Reshaping a minibinder against the ribosomal silencing factor RsfS

Let us begin with a tryptophan. It sat on a strand of our target, the ribosomal silencing factor RsfS from Actinomycetota, with other aromatic and aliphatic side chains nearby and a run of charged residues just before it. Facing it was a helical minibinder of 86 residues. Every structure and binding outcome you will meet here was computed, and none was measured.

The target sequence: MRPAPEPVSGAEGAGGLAERIAAIASDRKAEDIRVLEVGDLVGYTDQFVICTGNTERHTKAIHDAIYRELKDEGLMPRRVEGDREARWILMDYLECVIHIFTPEARGYYRLEQLWGEAPARAVD

The starting binder: GLKKIAKKIAKFLENMPLKDQVIFLIVYGILSDEEVFEKVLKKQSKEVLESVVEEAEKLEKEDFKKMAKKAKKVAKKVIKKIEEKQ

Backbone model:
């Protein structure tokens, strides 16, 4: 029993899609959520959202929550990669790209360190 | 444009250890379109490109198949072009 959709006022007081995604991930207990400003290096997207799920099952659950909630808001990713193995799941929403890692995969790839000159901020 | 981005990335990577350069390029490959990625790889030495192929082969065995396939495909294409000039 859901009321009719109404304009959502939450985005007006904060950032855009990346902040919405970070909030969904936080609600699903994702750890170490970071938003990196990468547009200068990558060229087709503005931001990475990077977070950690403790296991492959947890990364999948974070992915599923993001996918469902954004779909309910009319947003679909252009592509999703890695969701079968779920050690690293990439969700491309054009203006931002979400990276969901297990701890081992996050430590191996070290995206924050490799894009270390991009502005970054922590979220919860 | 594309030439500017490729040059910027090459300069950014030049002071990193080889492993870090290779990981950056593999990740960059899945995040960029193939045309951009090829131009970025054309600024790299044959040694770096061969290391990208080697690391991509390891990642392919360890469940990162889409990312590894793209990196391997484009790096091998660029290596072939280098060798054709010799």
């Amino acid at each position: 029993m859901r009321p009719a959709p109404e304009p959502v006022s939450g985005a007006e007081g904060a950032g855009g899609l990346a902040e919405r995604i970070a909030a969904i991930a936080s609600d699903r207990k994702a750890e170490d959520i970071r938003v990196l400003e990468v547009g200068d290096l990558v060229g087709y997207t503005d931001q990475f959202v990077i977070c950690t799920g403790n296991t492959e099952r947890h990364t999948k659950a974070i992915h599923d929550a993001i996918y469902r909630e954004l779909k309910d808001e009319g947003l679909m990713p252009r592509r999703v990669e890695g969701d079968r193995e779920a050690r690293w799941i990439l969700m491309d929403y054009l203006e931002c790209v979400i990276h969901i890692f297990t701890p081992e995969a996050r430590g191996y790839y070290r995206l924050e360190q490799l894009w270390g000159e991009a502005p970054a901020r922590a979220v919860d | 444009g594309l030439k500017k981005i490729a040059k910027k990335i090459a300069k950014f990577l030049e002071n990193m250890p080889l492993k870090d350069q290779v990981i950056f390029l593999i990740v960059y490959g899945i995040l960029s379109d193939e045309e951009v990625f090829e131009k970025v790889l054309k600024k790299q030495s044959k040694e770096v490109l061969e290391s990208v192929v080697e690391e991509a082969e390891k990642l392919e065995k360890e469940d990162f198949k889409k990312m590894a396939k793209k990196a391997k495909k484009v790096a091998k294409k660029v290596i072939k072009k280098i060798e054709e000039k010799q």

That tryptophan was the target's W88, and the binder met it with V27, F64 and M67. The binder's second helix also lay against the target's Y109, L114 and W115, while binder K8 and D20 formed salt bridges with target D40 and R110. A script made substitutions in the binder, and each candidate was compared with the incumbent, the best design up to that point.

The first candidate was Y28H, in the second helix, where the tyrosine rested against the target's V42. With histidine introduced, binding was predicted to stay about the same. The smaller ring leaned on target Y44 instead, perhaps trading one modest contact for another. The starting design remained the incumbent.

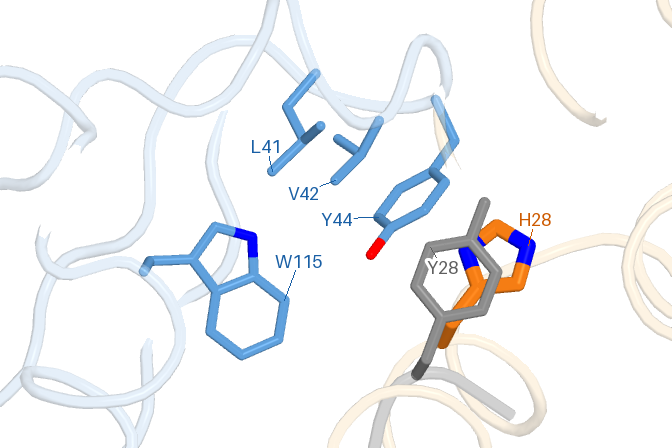
Y28H near target L41, V42, Y44 and W115, with the old side chain gray, the new one orange and the target's residues blue. These views use one predicted model apiece and draw its polar contacts as dashes; the description keeps to bonds found in a majority of the models.

Next came S32M, in the loop after that helix, where the serine only grazed the target's Y44. The predicted effect on binding was neutral. Methionine did settle against the tyrosine, but ordering a flexible side chain may have cost as much as the contact returned, and serine stayed.

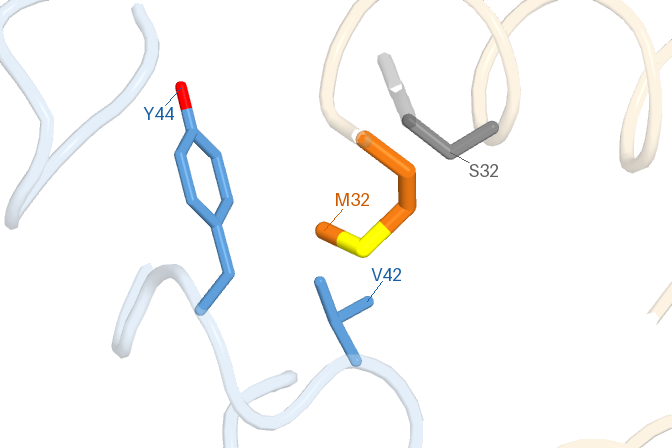
S32M beside target V42 and Y44.

F64T replaced a loop phenylalanine that lay against the target's W88. The takeaway from the model was that binding held steady. Threonine hardly reached W88, while binder M67 picked up target E81 and L90, which may have compensated. The substitution was not kept.

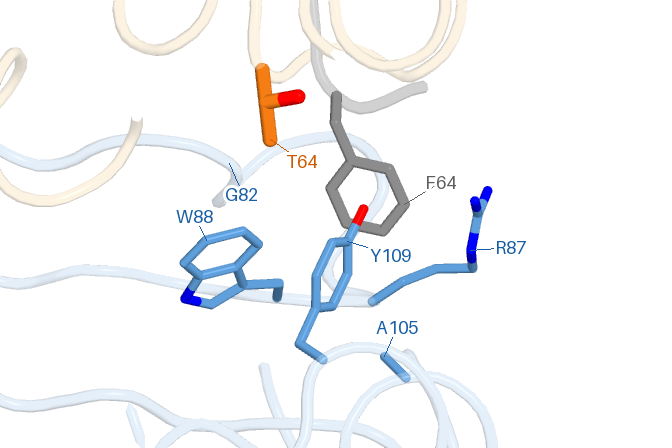
F64T with target G82, R87, W88 and Y109.

E62F altered the fourth helix, where the glutamate just brushed the target's R87. This variant's predicted affinity matched the incumbent's. The ring only skimmed target E85 and R87, so it presumably buried little surface, and the incumbent stood.

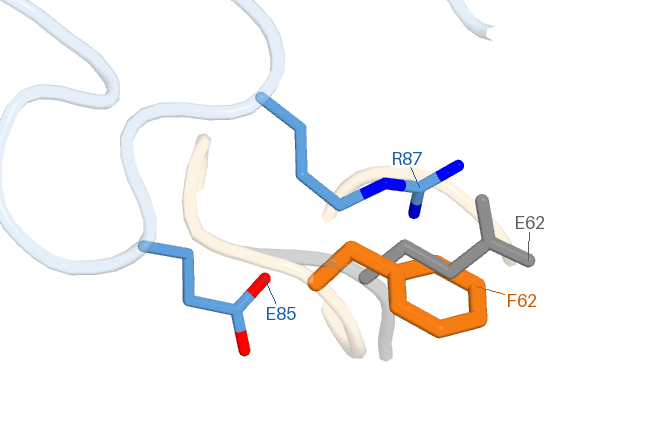
E62F near target E85 and R87, with the old binder laid onto the new pose.

E62L replaced the same glutamate at the fringe of target R87. With leucine, the binder appeared in the model to bind more tightly. The new side chain made only glancing contact with target E85 and Y109, although binder V36 gained target Y44. Those contacts explained little, and lost charge alone was an unlikely answer, since phenylalanine had removed it too. Leucine's liking for helices may have helped. E62L became the incumbent.

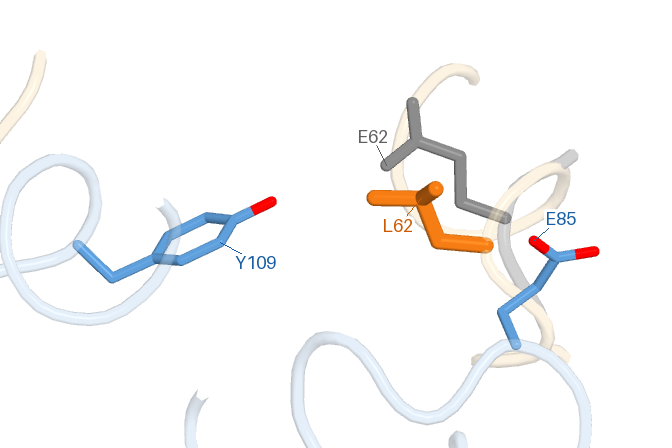
E62L near target E85 and Y109, with the old binder laid onto the new pose.

D20T changed a second-helix aspartate that paired with the target's R110 and touched L114. The computed verdict was an impaired binder. Threonine kept L114 but could not form the salt bridge, the likeliest reason for the decline, so aspartate stayed.

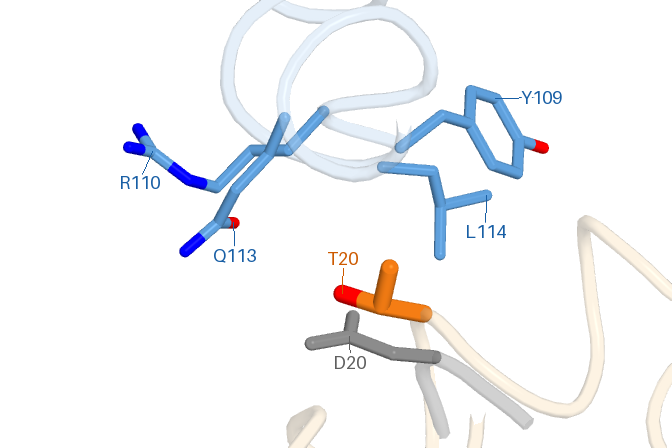
D20T facing target Y109, R110, Q113 and L114.

E55W went into the fourth helix, where the glutamate lay just within reach of the target's Y108 and Y109. Once tryptophan was introduced, binding was expected to weaken. The indole did lie against Y108, but that contact apparently could not make up for losing a flexible, polar side chain. It was set aside.

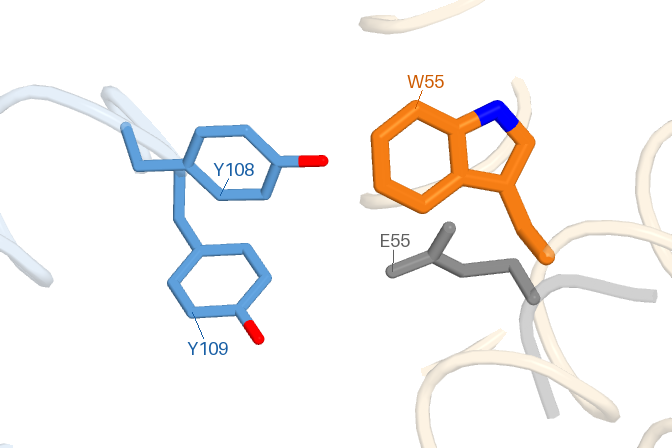
E55W beside target Y108 and Y109.

E55D shortened that same glutamate beside the two target tyrosines. Its computed effect on binding was detrimental. Aspartate held no lasting contact with the target, and binder M67 slipped off W88. Charge alone evidently did not suffice; glutamate's reach and greater comfort in a helix may both have mattered, and it remained.

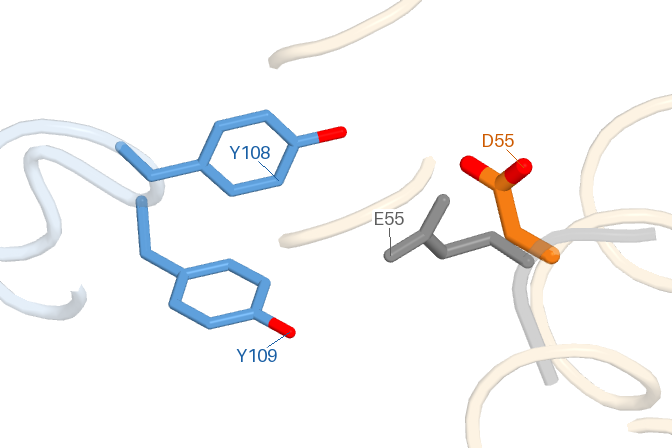
E55D beside target Y108 and Y109.

F64W enlarged the loop phenylalanine, which in the incumbent touched the target's E81, G82 and W88. Here the takeaway was that predicted binding deteriorated. Tryptophan kept those partners, added target L90 and hydrogen-bonded to the backbone of W88, yet binder S32 and V36 lost target Y44. The larger ring may have shifted the binder at the expense of distant contacts. It was not adopted.

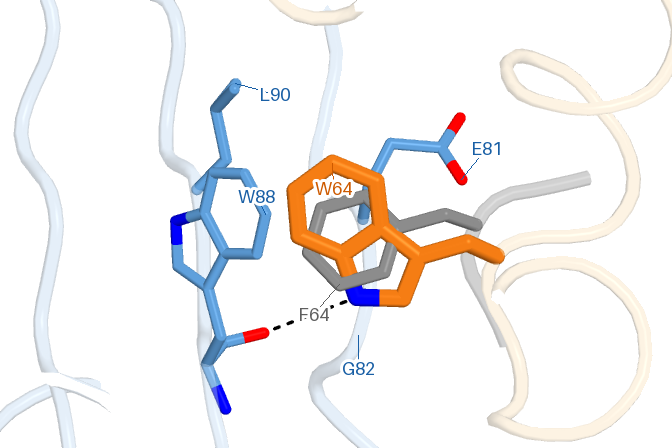
F64W among target E81, G82, W88 and L90.

F64L put an aliphatic side chain in place of that ring against target E81, G82 and W88. Predicted affinity rose greatly relative to the incumbent. Leucine kept the same partners, while binder V27 gained target F48 and binder L62 settled against target R87 and Y109. It probably filled the space that threonine could not, while letting its neighbours sit closer than a ring had. The incumbent became E62L/F64L.

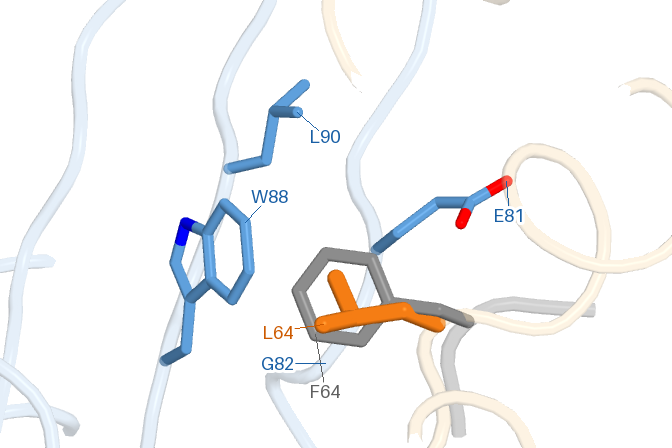
F64L among target E81, G82, W88 and L90.

V27A trimmed a second-helix valine nestled against the target's F48 and W88. With alanine, the modelled binder appeared to hold on far less tightly. The methyl group touched target W115 but neither former partner, and binder S32 and V36 came away from target Y44. A gap in the hydrophobic centre of the interface was the likely cause, and valine stayed.

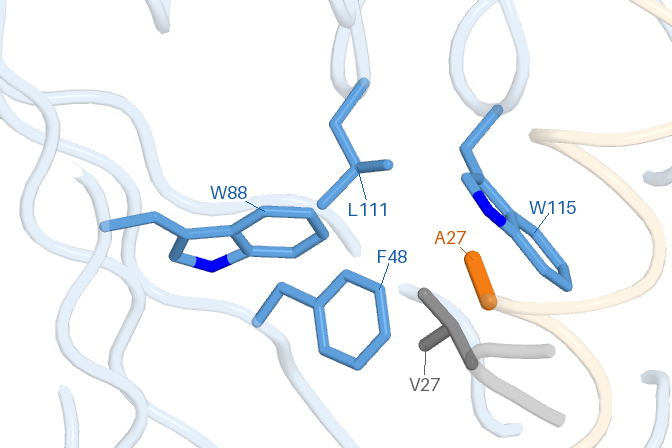
V27A among target F48, W88, L111 and W115.

L64I swapped the leucine against target E81, G82 and W88 for its isomer. The verdict was a weaker predicted binder. Isoleucine retained E81 and W88 but lost G82. Since the two side chains are the same size, branching next to the backbone probably suited this loop less well. Leucine remained.

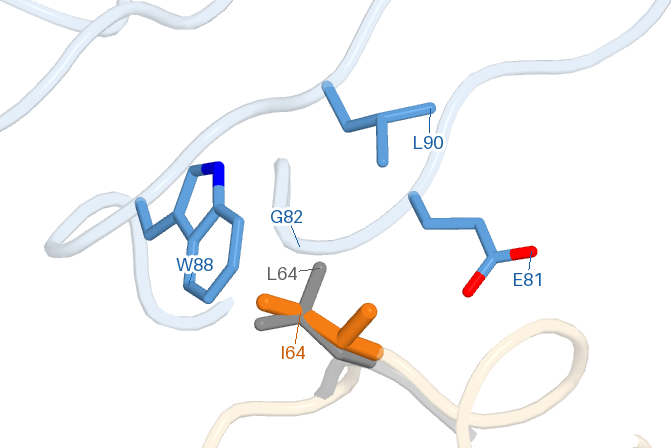
L64I among target E81, G82, W88 and L90.

L59M changed a fourth-helix leucine that spanned the target's W88 and Y109. With methionine introduced, binding was predicted to weaken sharply. It touched only W88, and binder L62 lost target R87 and Y109 as well. Leucine's forked tip seemed to bridge the two aromatic residues in a way that an unbranched chain did not, so it was retained.

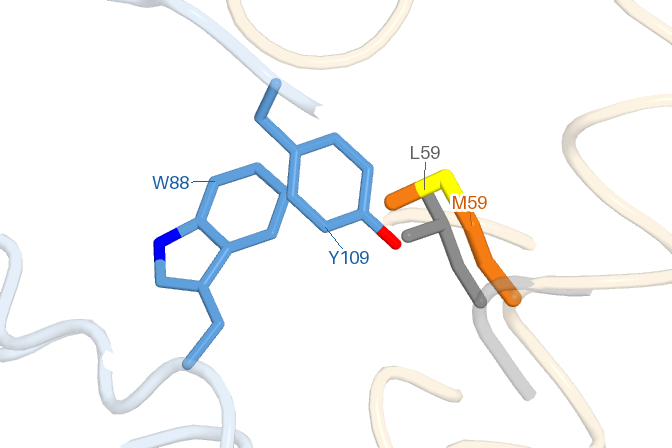
L59M with target W88 and Y109.

D63K reversed the charge of a loop aspartate. That residue made a backbone-to-backbone hydrogen bond with the target's G82, bonded to the backbone of R84, touched G82 and E85, and sat near the like-charged D83. The effect on predicted binding was neutral. Lysine kept the G82 bond and the E85 contact, and relief from repulsion may have offset losing the R84 bond. The incumbent was unchanged.

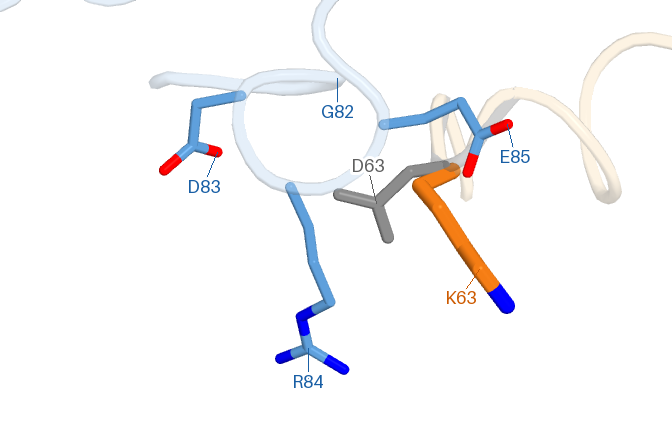
D63K along target G82, D83, R84 and E85.

L64Y placed a phenol where leucine met target E81, G82 and W88. The takeaway was a steep deterioration in modelled binding. Tyrosine kept those partners and hydrogen-bonded to the backbone of W88, but binder L59 lost W88, and binder S32 and V36 lost target Y44. As with tryptophan, an added hydrogen bond apparently could not pay for the bulk. Leucine stayed.

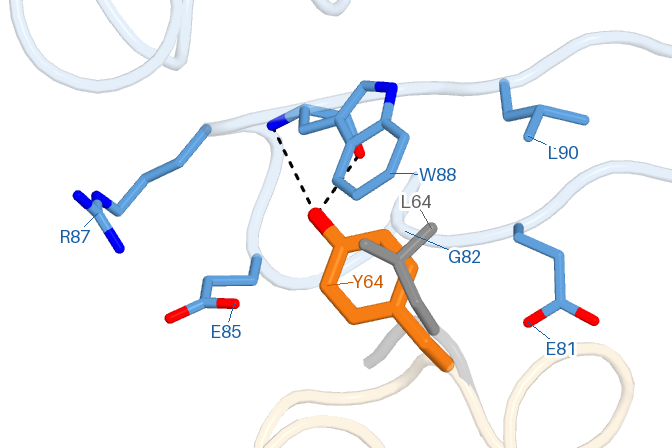
L64Y with target E81, G82, W88 and L90.

D63H replaced the aspartate that was hydrogen-bonded to target G82 and R84. This variant's computed affinity fell far below the incumbent's. Histidine left that loop for target R87 and Y109, which binder L62 in turn lost. Unlike lysine, it gave up the G82 backbone bond and seemingly displaced its neighbour, so it was dropped.

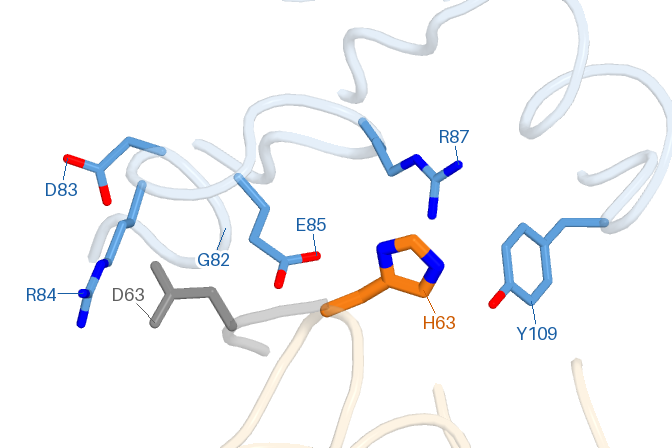
D63H with target G82, R84, E85, R87 and Y109.

M67K altered the fifth helix, where methionine lay against the target's W88 and bonded through its backbone to E81. With lysine, the binder appeared in the prediction to bind much less tightly. It still touched W88 and bonded to that residue's backbone, but the E81 bond vanished, binder L59 lost W88 and binder V27 lost target F48. A charge probably disturbed this nonpolar cluster, and methionine remained.

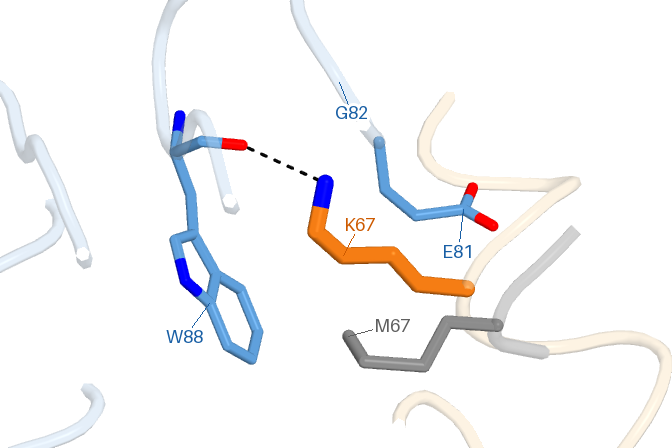
M67K near target E81, G82 and W88, with the old binder laid onto the new pose.

K65I changed a fifth-helix lysine whose only link to the target was a backbone hydrogen bond to E81. The predicted verdict was an improved binder. Isoleucine preserved that bond, while binder D33 gained target Y44 and binder D63 closed against target R84. The side chain itself found no partner, so any benefit was presumably indirect, and the contacts left its cause open. This candidate became the incumbent.

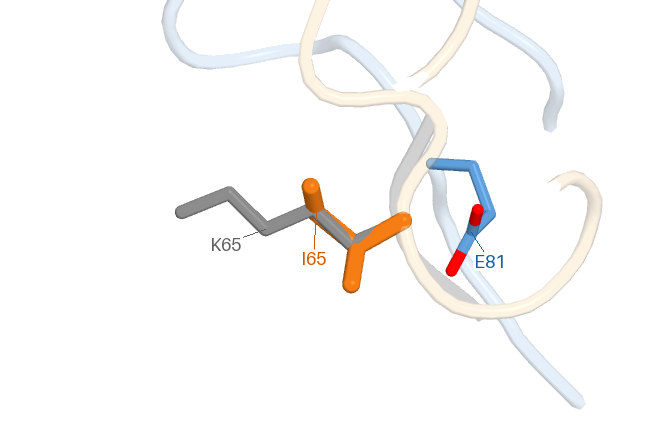
K65I beside target E81.

That made E62L/F64L/K65I the best design overall, with a confidently modelled interface and predicted binding far better than at the start.

Its sequence: GLKKIAKKIAKFLENMPLKDQVIFLIVYGILSDEEVFEKVLKKQSKEVLESVVEEAEKLEKLDLIKMAKKAKKVAKKVIKKIEEKQ

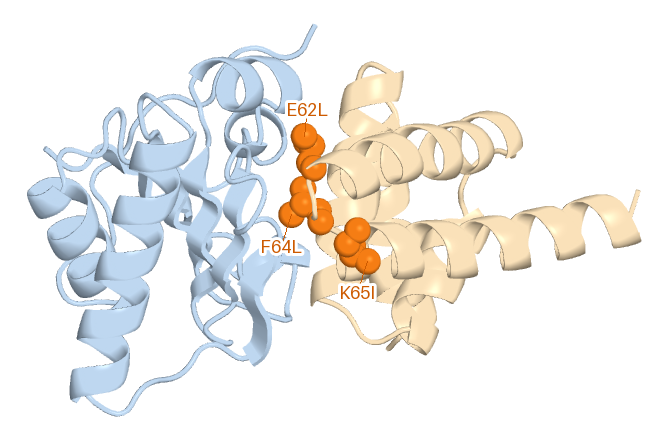
The whole final complex, with the target pale blue, the binder pale orange and the side chains that differ from the start as orange spheres.

So what did this target want? Above all, the predictions favored well-fitted nonpolar side chains around its W88: binder V27 reaching toward F48, L59 bridging to Y109, L64 against E81 and G82, and M67 alongside. Leucine also suited binder position 62, beside target R87 and Y109. Binder I23, F24 and L31 covered further hydrophobic surface, though they were never varied.

Around that centre, the predictions favored backbone hydrogen bonds from binder position 63 to target G82 and from positions 65 to 67 to target E81, with aspartate or lysine acceptable at 63 and isoleucine preferred to lysine at 65. They favored glutamate at binder position 55, which ended up hydrogen-bonded to target Y108, and aspartate at 20, although its salt bridge to target R110 was absent from the final model. Binder positions 28 and 32 tolerated the changes tried.

The things to avoid, by these predictions, were shrinking the binder's V27, straightening L59, charging position 67, and putting histidine at 63 or an aromatic ring or isoleucine at 64. Larger side chains repeatedly made new contacts without improving predicted binding, and what counted more seemed to be whether their neighbours could stay in place.